Editing a minibinder against a helix-turn-helix protein

The target is a helix-turn-helix DNA binding domain protein from unclassified Caudoviricetes.

Target sequence: MATVTTKKNMVMLTNITEADRDVLSILALKGRLGYAIRIGRTDGMALAKARQLAEKYNWPEGMKTMKQAERFVLACHAAWKSE

Starting binder: MEESAARIFLRKLSDWVEEQPEGYTSEEMREFFSSLMEEFPGEDREIVRAYADFFIEIFEEMDFE

All structures and binding outcomes here are computed predictions, and none comes from an experiment.

Problem. The starting binder serves as the reference, meaning the best design so far, on which each variant is built. Its loop residue Glu22 forms a salt bridge and backbone hydrogen bond with target Arg38. In binder helix 3, Phe55 rests on target Leu24, Leu27 and Ala28, and Phe64 on target Met45. How does E22D/F55Y/F64L compare?

Solution. Predicted binding is reduced. Binder Asp22 keeps neither bond to target Arg38, probably because it is shorter, and binder Leu64 loses contact. Binder Tyr55 adds a hydrogen bond to the target's Leu27 backbone. Any of the edits could be responsible.

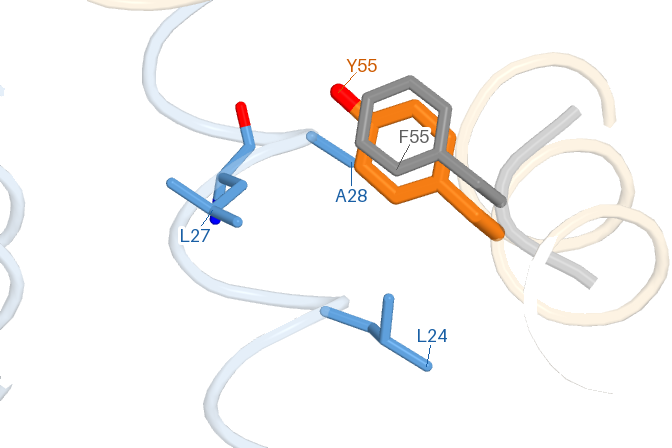
F55Y, with the old side chain in gray, the new in orange, and target Leu24, Leu27 and Ala28 in blue. Only one of the repeated predictions is pictured each time, with dashes for its possible hydrogen bonds; only those that persist from model to model count as bonds in the text.

Problem. In the binder's loop, Gly23 grazes the target while Tyr24 hydrogen-bonds to the backbone of target Leu27 and Gly31. Binder Tyr51, in helix 3, lies against target Ile16 and Leu24 and hydrogen-bonds to Asp20. What does G23Y/Y24Q/Y51I do?

Solution. This variant is far inferior by the score, and the binder shifts position. Its Tyr23 reaches target Arg32 and Tyr35, but its Gln24 disengages and its Ile51 misses target Asp20. Removing the original aromatic rings may unseat it.

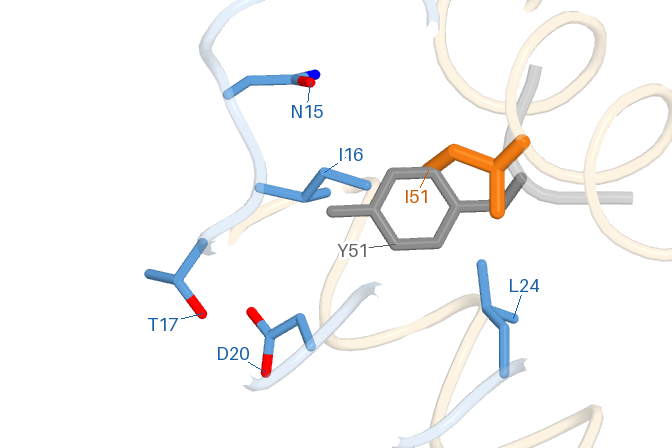
Y51I beside target Ile16, Asp20 and Leu24.

Problem. Binder Ala50, in helix 3, only brushes target Met12 and Ile16. Does A50Q make a difference?

Solution. Predicted binding is essentially unchanged, and the edit is not kept. Binder Gln50 hydrogen-bonds to target Asn15, but a bond at the rim may simply replace one with water.

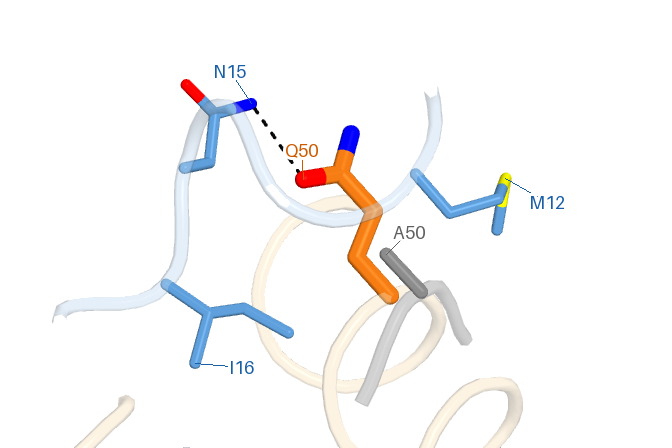
A50Q near target Met12, Asn15 and Ile16.

Problem. In binder helix 1, Arg7 skims target Trp80 and Leu13 meets target Leu27. Binder Phe59, in helix 3, covers target Ala28, Gly31 and Arg32. How does R7Y/L13E/F59I fare?

Solution. It is expected to be a weaker binder. Its Glu13 puts a charge against nonpolar target Leu27, a plausible cost. Its Tyr7 adds little, while its Ile59 contact and Tyr24 backbone bond with target Gly31 are absent.

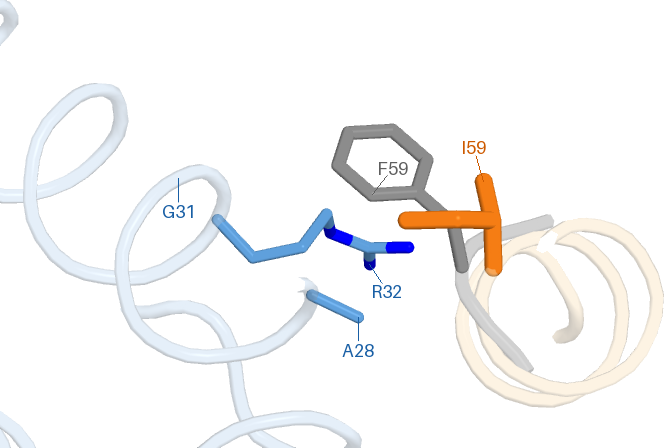
F59I against target Ala28, Gly31 and Arg32.

Problem. Binder Arg7 and Arg11, in helix 1, hardly reach target Trp80, and the binder's loop residue Thr25 leans on target Tyr35. What follows from R7F/R11K/T25V?

Solution. The variant is about level by the score, so the reference stays. Binder Phe7 and Lys11 remain marginal. Binder Val25 still meets target Tyr35, suggesting that this contact needs no hydroxyl.

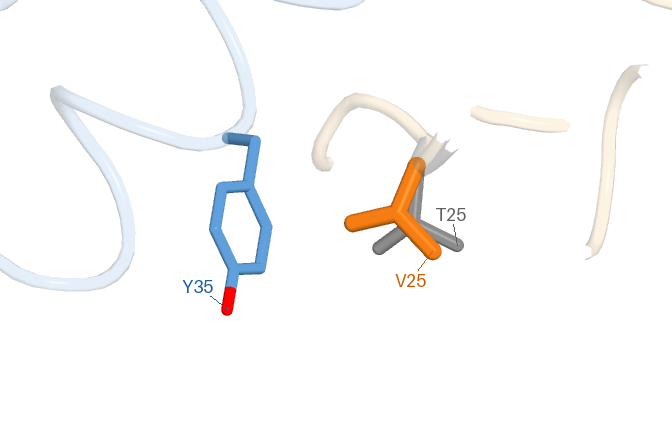
T25V next to target Tyr35.

Problem. Binder Phe9, in helix 1, grazes target Leu24. In binder helix 3, Phe54 contacts target Ile16, Arg21 and Leu24, and Phe55 covers target Leu24, Leu27 and Ala28. What is expected of F9Y/F54M/F55N?

Solution. These edits are predicted to weaken binding. Binder Tyr9 and Met54 keep the old partners, but binder Asn55 retains only target Leu24. A small polar amide probably covers this hydrophobic patch poorly, though its effect is not isolated.

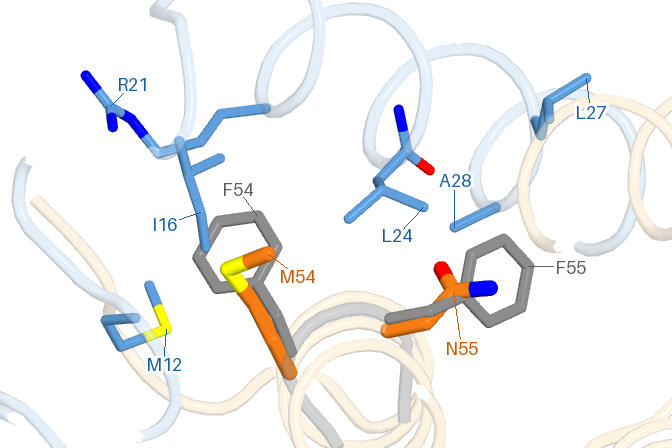
F54M and F55N with target Ile16, Arg21, Leu24, Leu27 and Ala28.

Problem. Binder Phe59 lies across target Ala28, Gly31 and Arg32. What happens with F59W?

Solution. Predicted binding holds about steady, and the reference keeps Phe59. The larger ring meets target Ala28 and Arg32 but not Gly31. Binder Asp63 gains a salt bridge to target Arg32, while binder Leu10 and Tyr51 lose target Asp20, so gains and losses may cancel.

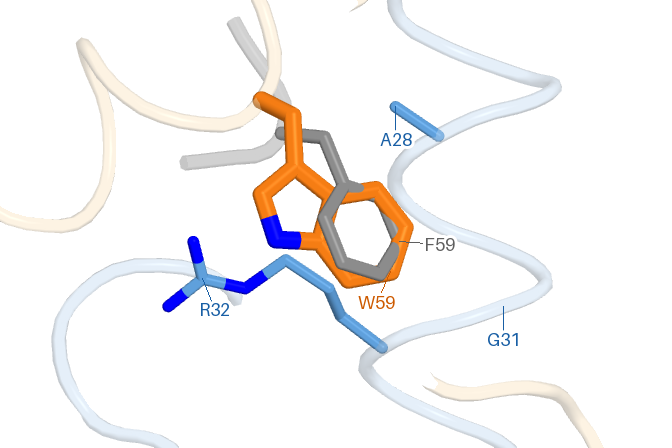
F59W beside target Ala28, Gly31 and Arg32.

Problem. Binder Arg11 makes only glancing contact with target Trp80. How does R11W compare?

Solution. It roughly ties by the score and is set aside. Binder Trp11 settles against target Trp80 and Lys81, while binder Leu10 loses target Asp20. Extra packing at this edge seems to bring no net benefit.

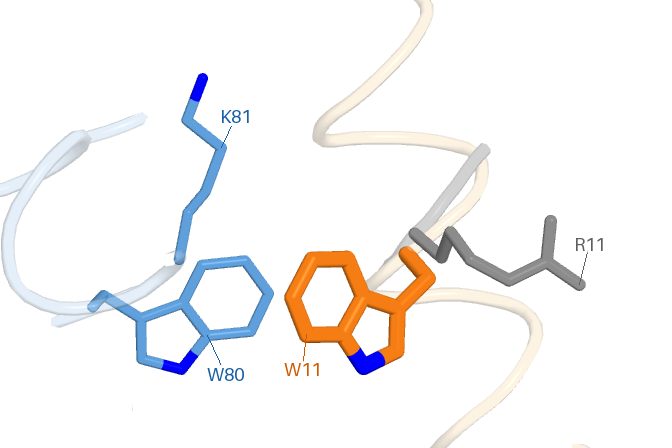
R11W near target Trp80 and Lys81.

Problem. Binder Tyr24 sits on target Gly31, bonds to it backbone to backbone, and also hydrogen-bonds to the target's Leu27 backbone. What does Y24F, which removes the hydroxyl, do?

Solution. Predicted binding is improved, and this variant becomes the reference. Binder Phe24 keeps the packing and backbone bond with target Gly31 but gives up the bond to Leu27. The contacts alone do not explain the gain; perhaps stripping water from the hydroxyl costs more than its bond repays.

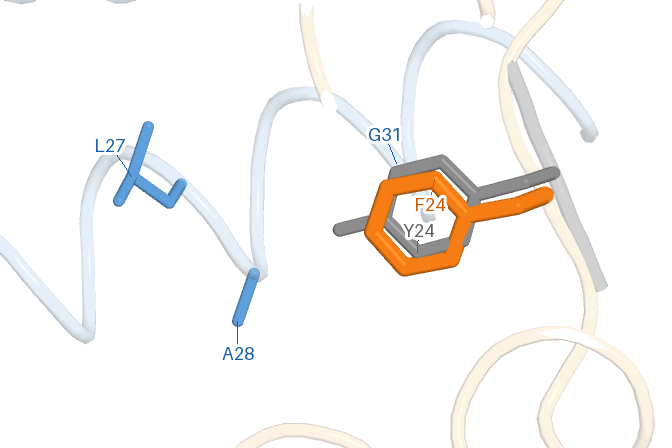
Y24F with target Leu27, Ala28 and Gly31.

Problem. In the new reference, Glu18 of helix 1 forms a salt bridge with target Lys81. In binder helix 3, Asp53 has no lasting contact and Phe64 just brushes target Met45. How does E18F/D53E/F64I fare?

Solution. It is inferior by the score. Binder Phe18 spreads over target Leu27, Lys30, Val73, Leu74 and His77, while the other edits add no contact. The salt bridge goes, and binder Leu10 and Ser14 leave target Trp80. The ring may displace more useful interactions than it supplies.

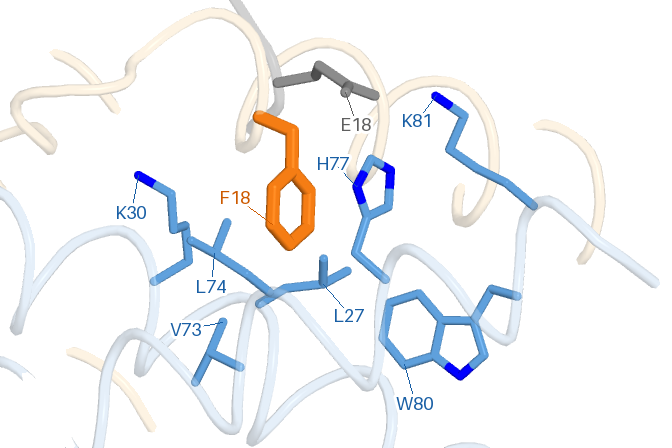
E18F among target Leu27, Lys30, His77 and Lys81.

Problem. Binder Leu10, in helix 1, nestles against target Asp20, Leu24 and Trp80. Binder Glu18 pairs with target Lys81, and binder Phe59 covers target Ala28, Gly31 and Arg32. What does L10F/E18G/F59N do?

Solution. A weaker binder is expected. Its Phe10 trades target Trp80 for Val23, its Gly18 cannot form a salt bridge, and its Asn59 offers little nonpolar surface. Glycine may also loosen the helix, but these effects cannot be separated.

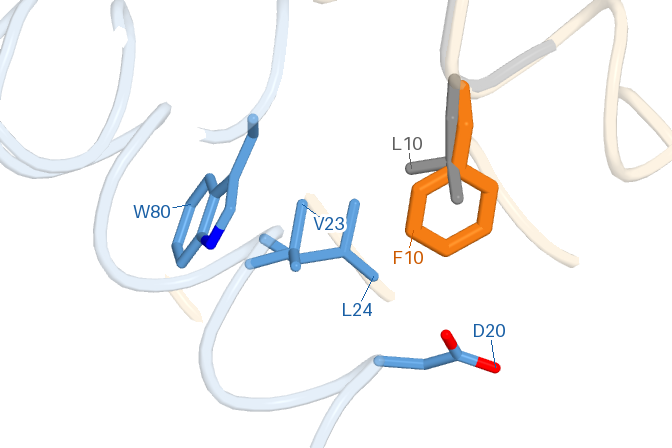
L10F beside target Asp20, Val23, Leu24 and Trp80.

Problem. Binder Leu13 touches target Leu27, binder Phe55 covers target Leu24, Leu27 and Ala28, and Glu57 in binder helix 3 has no steady partner. What follows from L13H/F55Y/E57A?

Solution. Predicted binding is greatly reduced. The edited positions keep their contact patterns, although binder Tyr51 and Ile58 lose target Leu24 and binder Arg7 loses a salt bridge to target Asp20. Burying polar groups around target Leu27 is a plausible cause.

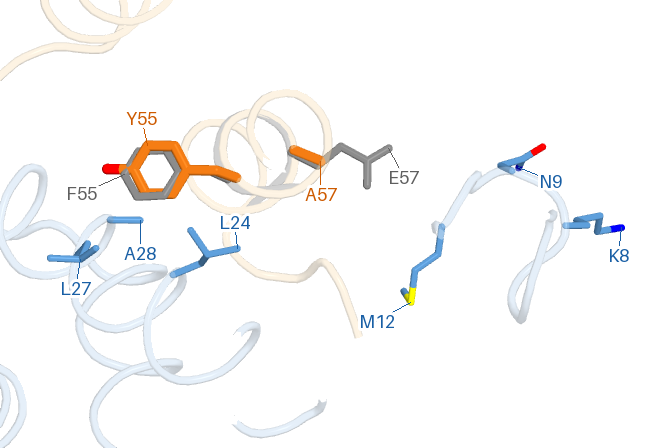
F55Y and E57A, with target residues including Leu24, Leu27 and Ala28.

Problem. In binder helix 3, Ala50 skims the target, Tyr51 engages target Ile16, Asp20 and Leu24, and Met62 fits among target Leu29, Arg32, Ala46 and Lys49. How does A50S/Y51V/M62E compare?

Solution. The combination is predicted to weaken binding. Binder Val51 reaches only target Leu24, and binder Ser50 and Glu62 make no stable contact. Despite nearby positive charges, the methionine's site appears to prefer a nonpolar chain.

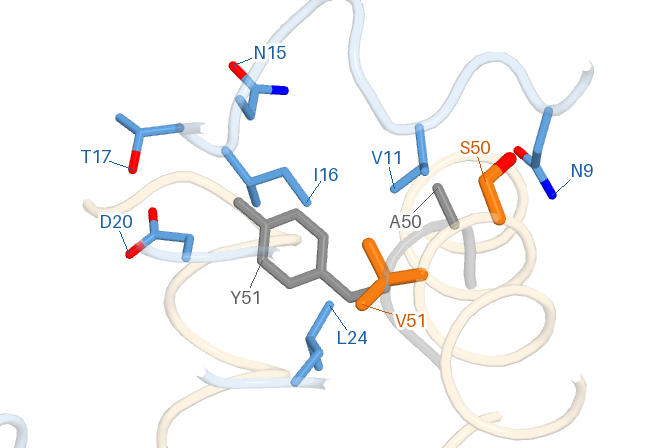
Y51V and A50S near target Asn15, Ile16, Asp20 and Leu24.

Problem. Binder Leu13, Tyr51 and Phe55 together cover target Ile16, Asp20, Leu24, Leu27 and Ala28. What happens with L13N/Y51Q/F55L?

Solution. This is expected to be a much weaker binder. Its Asn13 and Gln51 scarcely reach the target, and its Leu55 holds only target Leu24. Smaller or more polar side chains probably leave the hydrophobic face poorly covered.

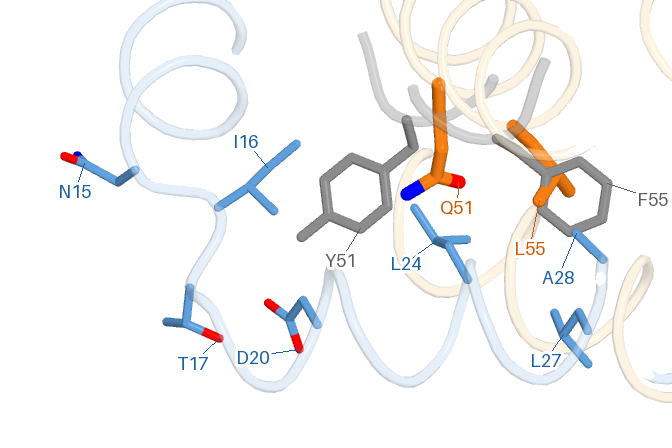
Y51Q and F55L with target Ile16, Asp20, Leu24, Leu27 and Ala28.

Problem. Ser14, in binder helix 1, hydrogen-bonds to target His77 and touches Trp80. In binder helix 3, Asp63 rests on target Arg32 and Phe64 grazes target Met45. What does S14Y/D63Y/F64I do?

Solution. Predicted binding is reduced. Binder Tyr14 contacts target Leu27, His77, Trp80 and Lys81, and binder Tyr63 and Ile64 reach target Lys49. However, binder Leu10 loses target Asp20 and Trp80, and binder Tyr51 loses target Leu24. Added bulk may pry the existing packing apart.

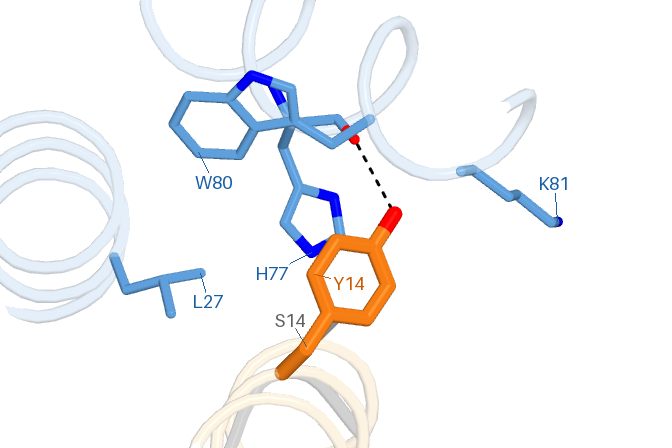
S14Y among target Leu27, His77, Trp80 and Lys81.

Problem. Ser34, in binder helix 2, has no steady contact with the target. How does S34K fare?

Solution. Predicted binding is about the same, and the edit is dropped. The lysine finds no partner either, probably because it lies too far from the interface.

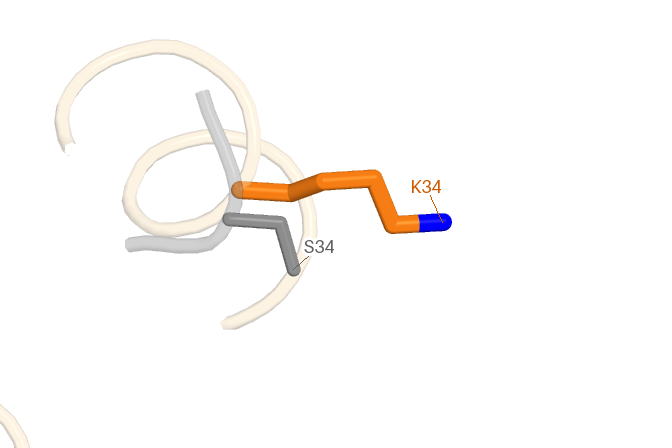
S34K, with no target residue close enough to be drawn.

Problem. Binder Glu18 pairs with target Lys81, binder Ala50 brushes target Met12 and Ile16, and binder Phe59 covers target Ala28, Gly31 and Arg32. What follows from E18D/A50Q/F59W?

Solution. The variant is superior by the score and becomes the reference. Binder Asp18 forms salt bridges with target Lys30 and Lys81, binder Trp59 keeps the old ring's partners, and binder Gln50 stays peripheral. A50Q and F59W are each neutral in the starting binder, which points toward the added salt bridge, but E18D is never tested alone and the edits may cooperate.

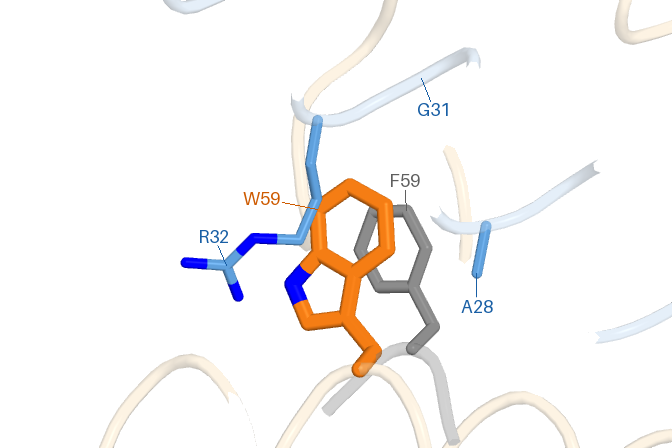
F59W against target Ala28, Gly31 and Arg32.

The best design overall carries E18D/Y24F/A50Q/F59W and is predicted to bind more strongly than the start.

Final binder: MEESAARIFLRKLSDWVDEQPEGFTSEEMREFFSSLMEEFPGEDREIVRQYADFFIEIWEEMDFE

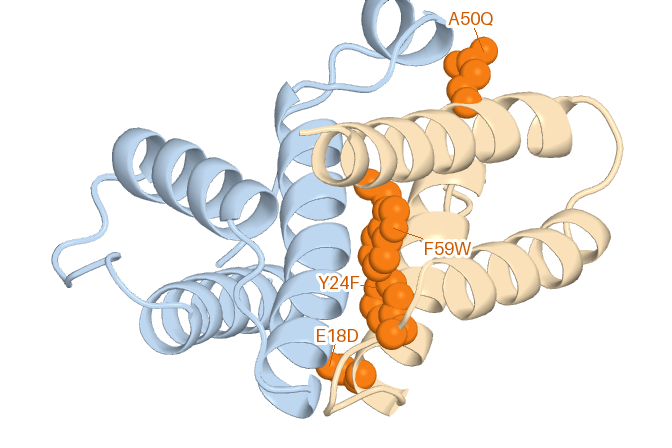
The final complex, with the target in pale blue, the binder in pale orange and the changed side chains as orange spheres.

The predictions favor a binder that covers target Leu24, Leu27, Ala28 and their neighbors with hydrophobic side chains. In the binder these are Leu10, Leu13 and Val17 from helix 1, and Tyr51, Phe54, Phe55, Ile58 and Met62 from helix 3, with phenylalanine or tryptophan at position 59. In its loop, Phe24 is preferred to tyrosine against target Gly31, the only gain traced to a single edit.

Around this core, the favored design pairs its Arg7 with target Asp20, its Asp18 with target Lys30 and Lys81, its Glu22 with target Arg38, and its small Ser14 with target His77. Although the evidence comes from combined edits, the predictions argue against polar replacements at binder positions 13, 55 and 62, smaller side chains at 51, and bulky rings at 10, 14 and 18. New contacts appear to help little when they disturb the central packing.